The starting design was a nanobody that sat against the strands and an adjoining loop of an IrrE N-terminal-like domain-containing protein from Lentilactobacillus.

Target sequence: MHDLIKNTIKTMIRRYGTADPFVIAEKLNIDVRWVNFGERPFGKTFYDEHAPVVMLNKSLKYKPQRYFTLAHEIGHVVMHADLNGYYTGRLSYGPLELQASEFASGLLALLYVEENGVGPEYRSDLVHAYGYPEE

Starting nanobody: EVQLQASGGGLVQPGGSLRLSCAASGIIFSEYVVSWYRQAPGKQREVVATIFGKDFTNYQDSVEGRFTISRDMAKNTVYLQMNSLKPEDTAVYFCNADSSTPVDVEYWGQGTQVTVSS

Co-folded model of the target and the binder:
């Protein structure tokens, strides 16, 4: 994980007091909406008059994937803000998607420690708890 | 009293076009996530297109490029422009307005029939 991503995560946790992406979204004034998209996508980020909106698929509402999905979209908001006009709506770009996934992975690993008092032993602990992509 | 009035359905040949309208009273559409759903005989109701805010739209894969959702804020009306219609698009179409917040307020219009047939 890049040092820039690590430092961004540490700064956010220090500032907001938690790694919980639902709490962080509230603190960042991100408008989180639950929308029926059918099967896909799991989530989308766009800017409505410069205000960030994250739409989460209703299908995820009671699934661990809601955590990874929201953390990934927060990654776009916090790391790709200078590009928001360029990526408004539905565009995806491979390196930026990788950065958002690395952000989500780093953040939620710290949430696991926050909630459990210990680090995860296996990737499957994070898959079960927060919906990490399976290998 | 909230009412969503869907209209514009009909019978059309394959390759033809229709424009559906959903006019709202009792709510302001700009405050809601507005979607068109459809239900074919013997199938479950499915989301087809969604609009929110100034520029957000989302489409089911099977209709993307053929259908366009849009709105007229002055008329408090949402439209579905349906081009290159196929027999598979035959269904009853419904409009839906959903707050999509933890206070899950949702309204449905009556359906309008779209039939694509030779």
């Amino acid at each position: 994980m890049h040092d820039l991503i690590k430092n961004t995560i540490k700064t956010m946790i220090r500032r907001y007091g938690t790694a919980d992406p639902f709490v962080i979204a509230e603190k960042l004034n991100i408008d989180v909406r639950w929308v029926n998209f059918g099967e896909r996508p799991f989530g989308k980020t766009f800017y409505d008059e410069h205000a960030p909106v994250v739409m989460l698929n209703k299908s995820l509402k009671y699934k661990p994937q809601r955590y990874f999905t929201l953390a990934h979209e927060i990654g776009h908001v916090v790391m790709h803000a200078d590009l928001n006009g360029y990526y408004t709506g539905r565009l995806s770009y491979g390196p930026l998607e990788l950065q958002a996934s690395e952000f989500a992975s780093g953040l939620l690993a710290l949430l696991y420690v926050e909630e459990n008092g210990v680090g995860p032993e296996y990737r499957s602990d994070l898959v079960h708890a927060y919906g990490y992509p399976e290998e | 009293e909230v009412q969503l009035q869907a209209s514009g359905g009909g019978l059309v040949q394959p390759g033809g076009s229709l424009r559906l309208s959903c006019a709202a009273s009792g709510i302001i559409f700009s405050e809601y996530v507005v979607s068109w759903y459809r239900q074919a005989p013997g199938k479950q109701r499915e989301v087809v297109a969604t609009i929110f805010g100034k520029d957000f739209t989302n489409y089911q894969d099977s209709v993307e490029g053929r259908f366009t959702i849009s709105r007229d804020m002055a008329k408090n009306t949402v439209y579905l422009q349906m081009n290159s219609l196929k027999p598979e698009d035959t269904a009853v179409y419904f409009c839906n307005a959903d707050s999509s917040t933890p206070v899950d307020v949702e309204y449905w219009g009556q359906g309008t029939q779209v039939t694509v047939s030779s």

Numbering runs sequentially along each chain and follows no antibody scheme. All structures were computed, and so was every verdict on whether a change strengthened, weakened or maintained binding.

The binder's CDR2 laid Phe52 on the target's Arg33, Phe46 and Met55, and Phe56 on its Phe37, Lys44, Phe46 and Met55. CDR3 ran alongside target Arg33 and Trp34, with its Asp98 and Asp104 forming salt bridges to target Lys58. In the framework, Tyr37 hydrogen-bonded to target Asn36, Val47 rested on Asn36 and Phe37, and Asp61 paired with Arg40.

Trial 1 made the change S99R in CDR3 and ranked level with the parent sequence, which was retained. Ser99 had hydrogen-bonded through its backbone to target Arg33, whereas the arginine only grazed that residue. Binder Ser100 and Thr101 also lost their packing on Arg33, and Ser100 its backbone-to-backbone bond with target Trp34. The contacts do not explain why these losses were tolerated.

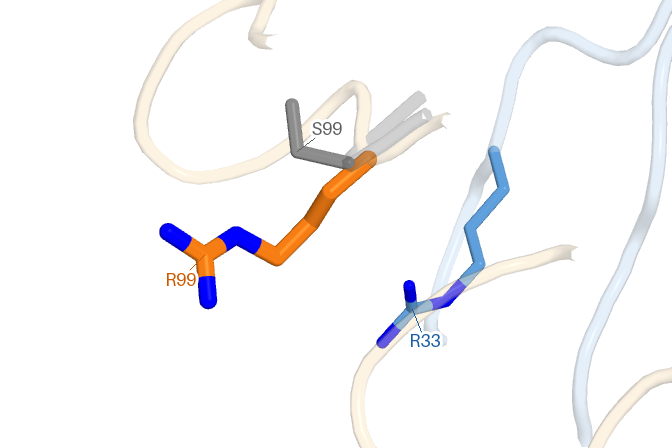
S99R beside target Arg33, with the old side chain in gray, the new one in orange and the target in blue. Only one of the repeated predictions is pictured each time, with dashes for its possible hydrogen bonds; the discussion ignores those that don't recur across predictions.

In trial 2, V33F in CDR1 ranked higher and became the parent sequence. The valine had reached only target Val35, while the phenylalanine also covered Arg33 and Met55. Binder Phe52 gave up its packing on those two residues, and Ser100 its packing on Arg33. The broad ring probably covered this largely nonpolar patch better than its neighbors had.

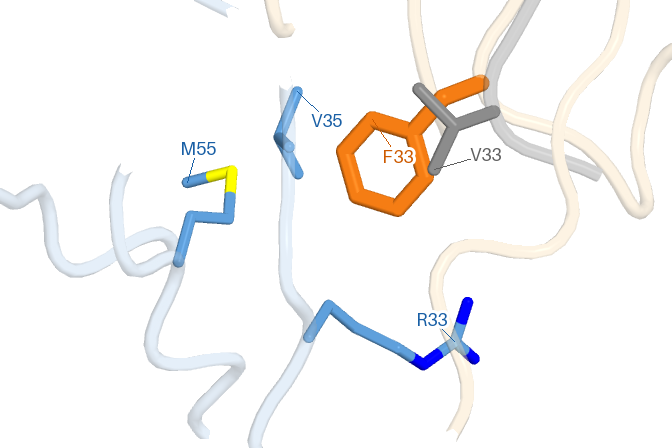
V33F with target Arg33, Val35 and Met55.

Trial 3 combined G53S and N58R in CDR2 and ranked far lower, with no reliable placement on the target. Gly53 had been in slight contact with target Asp48, and Asn58 had packed on Phe37 and hydrogen-bonded to Lys44. Arginine may have brought an unwelcome positive charge near that lysine, or serine may have restricted the loop, but the two effects could not be separated.

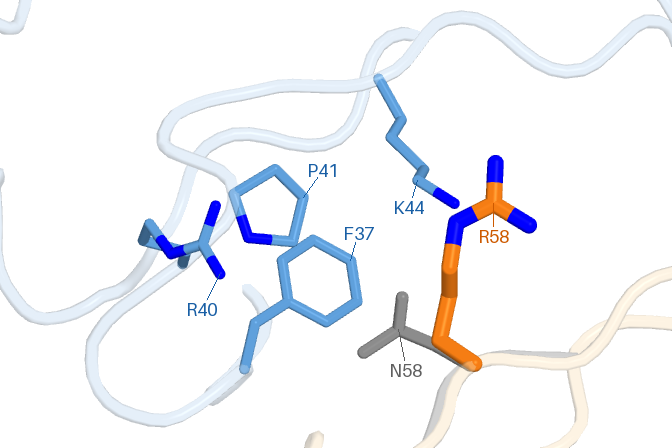
N58R laid onto the parent's pose, with target Phe37, Arg40, Pro41 and Lys44.

T50I, the CDR2 change in trial 4, ranked higher and was carried forward alongside V33F. Thr50 had hardly met target Asn36, but isoleucine packed against Phe37. Exchanging a hydroxyl for a larger hydrocarbon branch plausibly suited that aromatic ring, which binder Val47, Phe56 and Asn58 already bordered.

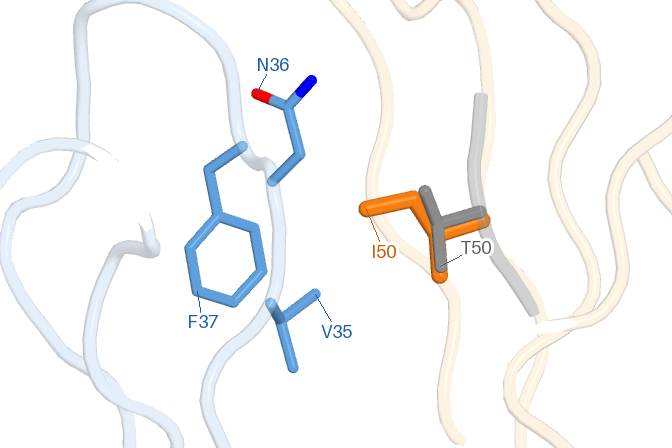
T50I with target Val35, Asn36 and Phe37.

Trial 5 paired S99N with T101M, and the variant ranked far below the parent sequence. Both CDR3 residues had engaged target Arg33, Ser99 by a backbone hydrogen bond and Thr101 by packing, and no dependable pose emerged without them. The earlier tolerance of arginine at 99 casts some suspicion on the methionine, although asparagine could have disturbed the loop in its own way.

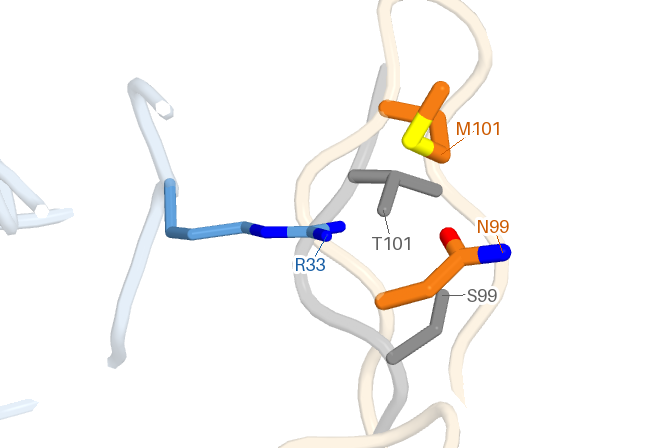
T101M and S99N with target Arg33.

With D104R in CDR3, trial 6 ranked far lower. Asp104 had formed a salt bridge with Lys58 on a target helix, and the arginine variant could not be docked convincingly. Reversing the charge probably turned an attraction into a repulsion.

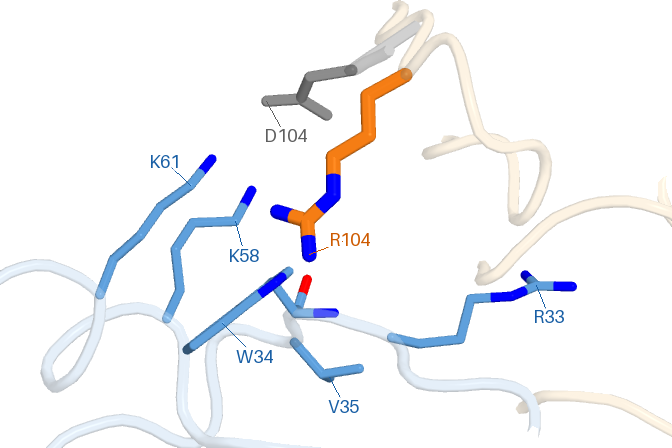
D104R laid onto the parent's pose, with target Arg33, Trp34, Val35, Lys58 and Lys61.

Trial 7 introduced F56Y in CDR2 and ranked lower. Tyrosine packed on the same target residues as phenylalanine had (Phe37, Lys44, Phe46 and Met55), so the contacts alone do not account for the drop. One possibility is that the added hydroxyl was costly to accommodate in mostly nonpolar surroundings.

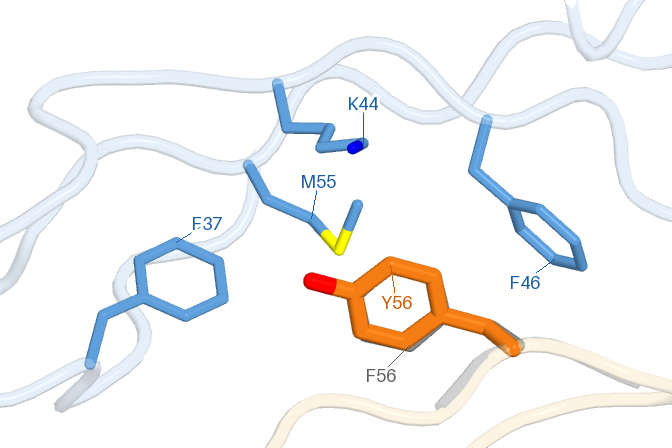
F56Y with target Phe37, Lys44, Phe46 and Met55.

F52L in trial 8 ranked far lower and left the pose uncertain. By then binder Phe52 only brushed target Arg33, Phe46 and Asp48, which makes so large a loss hard to explain from contacts. Its ring may have supported CDR2 or the nearby binder Phe33 in a way leucine could not.

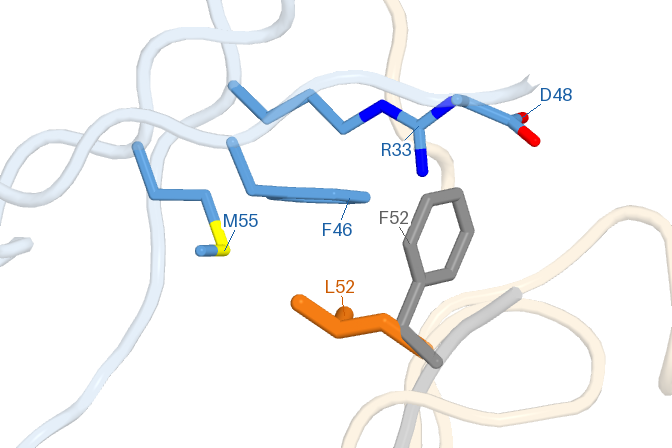
F52L with target Arg33, Phe46, Asp48 and Met55.

Trial 9, which joined the reversion I50T to F56R, also ranked far lower. Ile50 and Phe56 had both packed on target Phe37, with Phe56 extending to Lys44, Phe46 and Met55, and the variant had no trustworthy pose. Threonine at 50 had been compatible with a pose earlier, so a positive charge on this hydrophobic patch beside Lys44 was the likelier problem, though arginine was not tested alone.

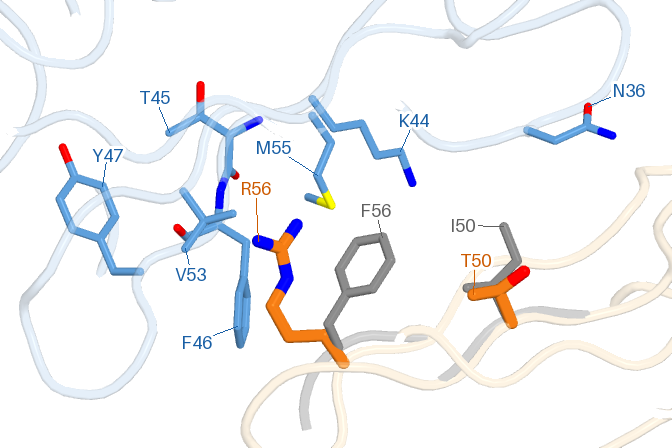
F56R and I50T laid onto the parent's pose, with target residues including Asn36, Lys44, Phe46 and Met55.

Trial 10 tested F56L and ranked far beneath the parent sequence. No well-defined complex replaced the one in which Phe56 lay between target Phe37 and Phe46. Leucine is hydrophobic but smaller and branched, which suggests that the site needed the breadth of a flat ring.

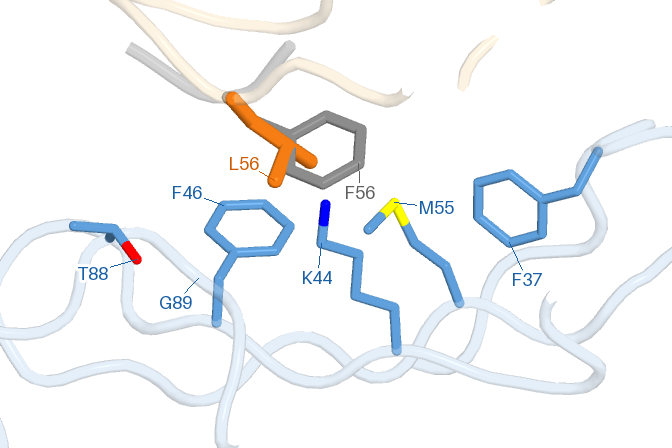
F56L with target residues including Phe37, Lys44, Phe46 and Met55.

In trial 11, the CDR3 change S100W ranked far lower. Ser100 had hydrogen-bonded to the backbone of target Trp34 through both its own backbone and its hydroxyl, but the tryptophan variant found no credible position. Backbone pairing brings two chains close together and probably left no room for an indole.

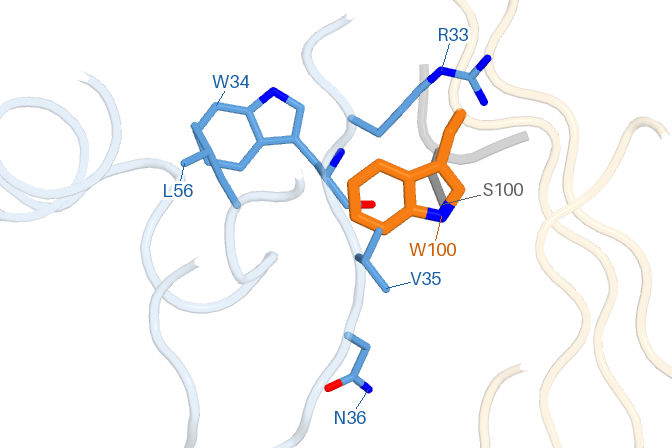
S100W laid onto the parent's pose, with target Arg33, Trp34, Val35, Asn36 and Leu56.

Trial 12 tried S100I and likewise ranked far lower, without a reliable pose. Isoleucine branches next to the backbone and may have crowded the pairing with target Trp34. Like tryptophan, it also lacked serine's hydroxyl, so either size or polarity could have mattered.

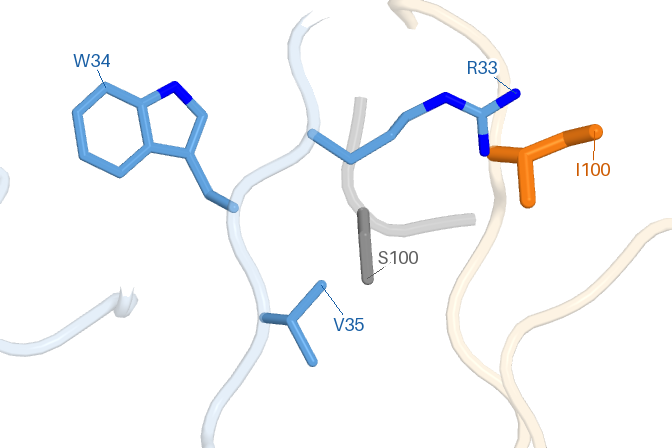
S100I laid onto the parent's pose, with target Arg33, Trp34 and Val35.

F33I and F52E together ranked far lower in trial 13, and the model could not settle on a binding position. The pair removed the ring covering target Arg33, Val35 and Met55 and the ring skimming Phe46 and Asp48. Glutamate might also have been repelled by Asp48, but neither change was isolated.

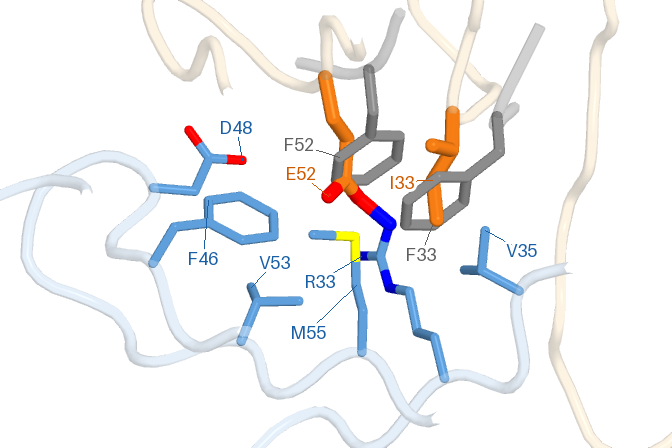
F33I and F52E with target Arg33, Val35, Phe46, Asp48, Val53 and Met55.

Trial 14 made F56M, which ranked far lower and gave no convincing complex. Methionine is long and nonpolar, yet it apparently could not reproduce the ring's packing on target Phe37, Lys44, Phe46 and Met55. Since only tyrosine had kept the pose among the replacements here, an aromatic shape seemed to be the main requirement.

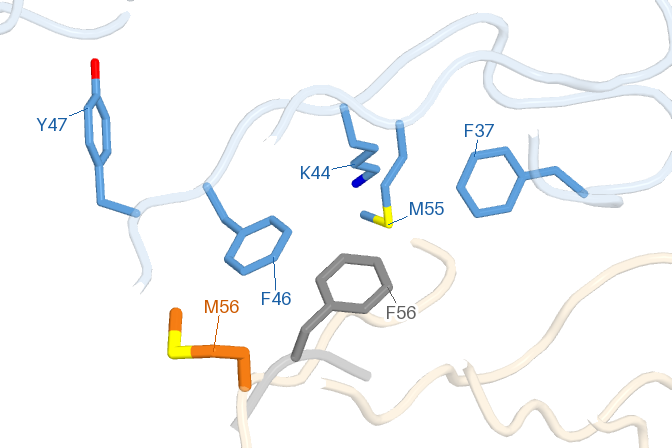
F56M with target Phe37, Lys44, Phe46, Tyr47 and Met55.

Trial 15 combined F52Y with S100G, ranked higher and became the parent sequence. Where Phe52 had made only glancing contact, tyrosine packed on target Phe46 and hydrogen-bonded to Arg33, plausibly because it kept the ring while adding a polar tip. Gly100 lost the hydroxyl bond but preserved the backbone pairing with target Trp34, suggesting that bulk had been the trouble with tryptophan and isoleucine. The gain could not be assigned to either change alone.

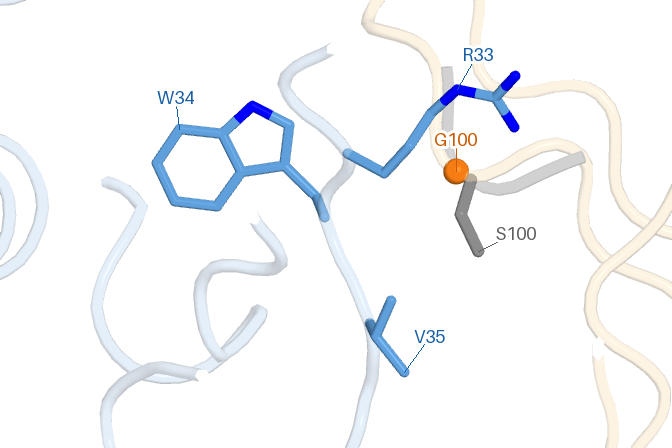
S100G with target Arg33, Trp34 and Val35.

In trial 16, Y52E with K54R ranked far lower, and the pose became uncertain. Tyr52 had engaged target Arg33 and Phe46, and Lys54 had hydrogen-bonded through its backbone to Asp48. Arginine keeps lysine's charge and could in principle make the same bond, so losing the ring was the more plausible cause, though an unproven one.

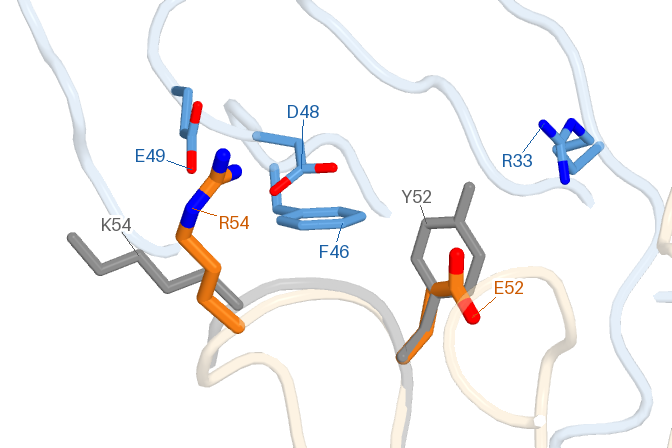
Y52E and K54R laid onto the parent's pose, with target Arg33, Phe46, Asp48 and Glu49.

The best design was therefore that of trial 15, carrying V33F, T50I, F52Y and S100G. It ranked far higher than the starting nanobody, and its interface was predicted with confidence.

Final nanobody: EVQLQASGGGLVQPGGSLRLSCAASGIIFSEYFVSWYRQAPGKQREVVAIIYGKDFTNYQDSVEGRFTISRDMAKNTVYLQMNSLKPEDTAVYFCNADSGTPVDVEYWGQGTQVTVSS

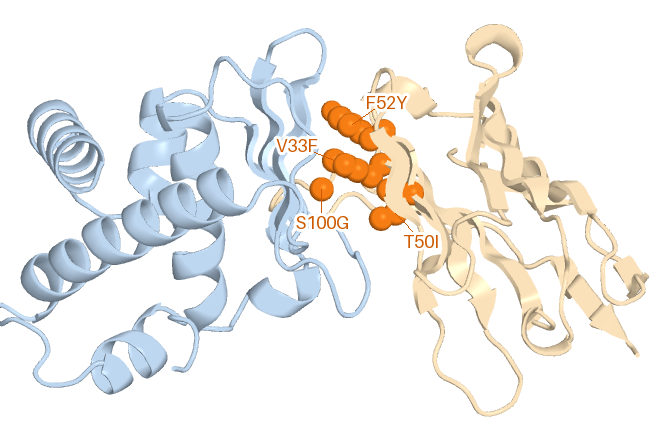
The final complex, with the target in pale blue, the binder in pale orange and the side chains that differ from the start as orange spheres.

The predictions favored a binder that covered the target's Val35, Phe37, Phe46 and Met55 with rings and hydrocarbon. That meant phenylalanine at binder positions 33 and 56, isoleucine at 50, and an aromatic residue at 52, where tyrosine could also bond to target Arg33. Position 100 suited glycine or serine, small enough to let the backbone pair with target Trp34. Around this core, the best model kept hydrogen bonds from binder Tyr37, Lys54, Asn58 and Ser99 to target Asn36, Asp48, Lys44 and Arg33 respectively, along with Thr101 packed on Arg33 and a salt bridge from Asp98 to target Lys58.

The predictions disfavored non-aromatic residues at 52 or 56, a hydroxyl on the ring at 56, and bulk at 100. They also argued against a positive charge at 104, near target Lys58, even though the Asp104 salt bridge was not among the best design's contacts.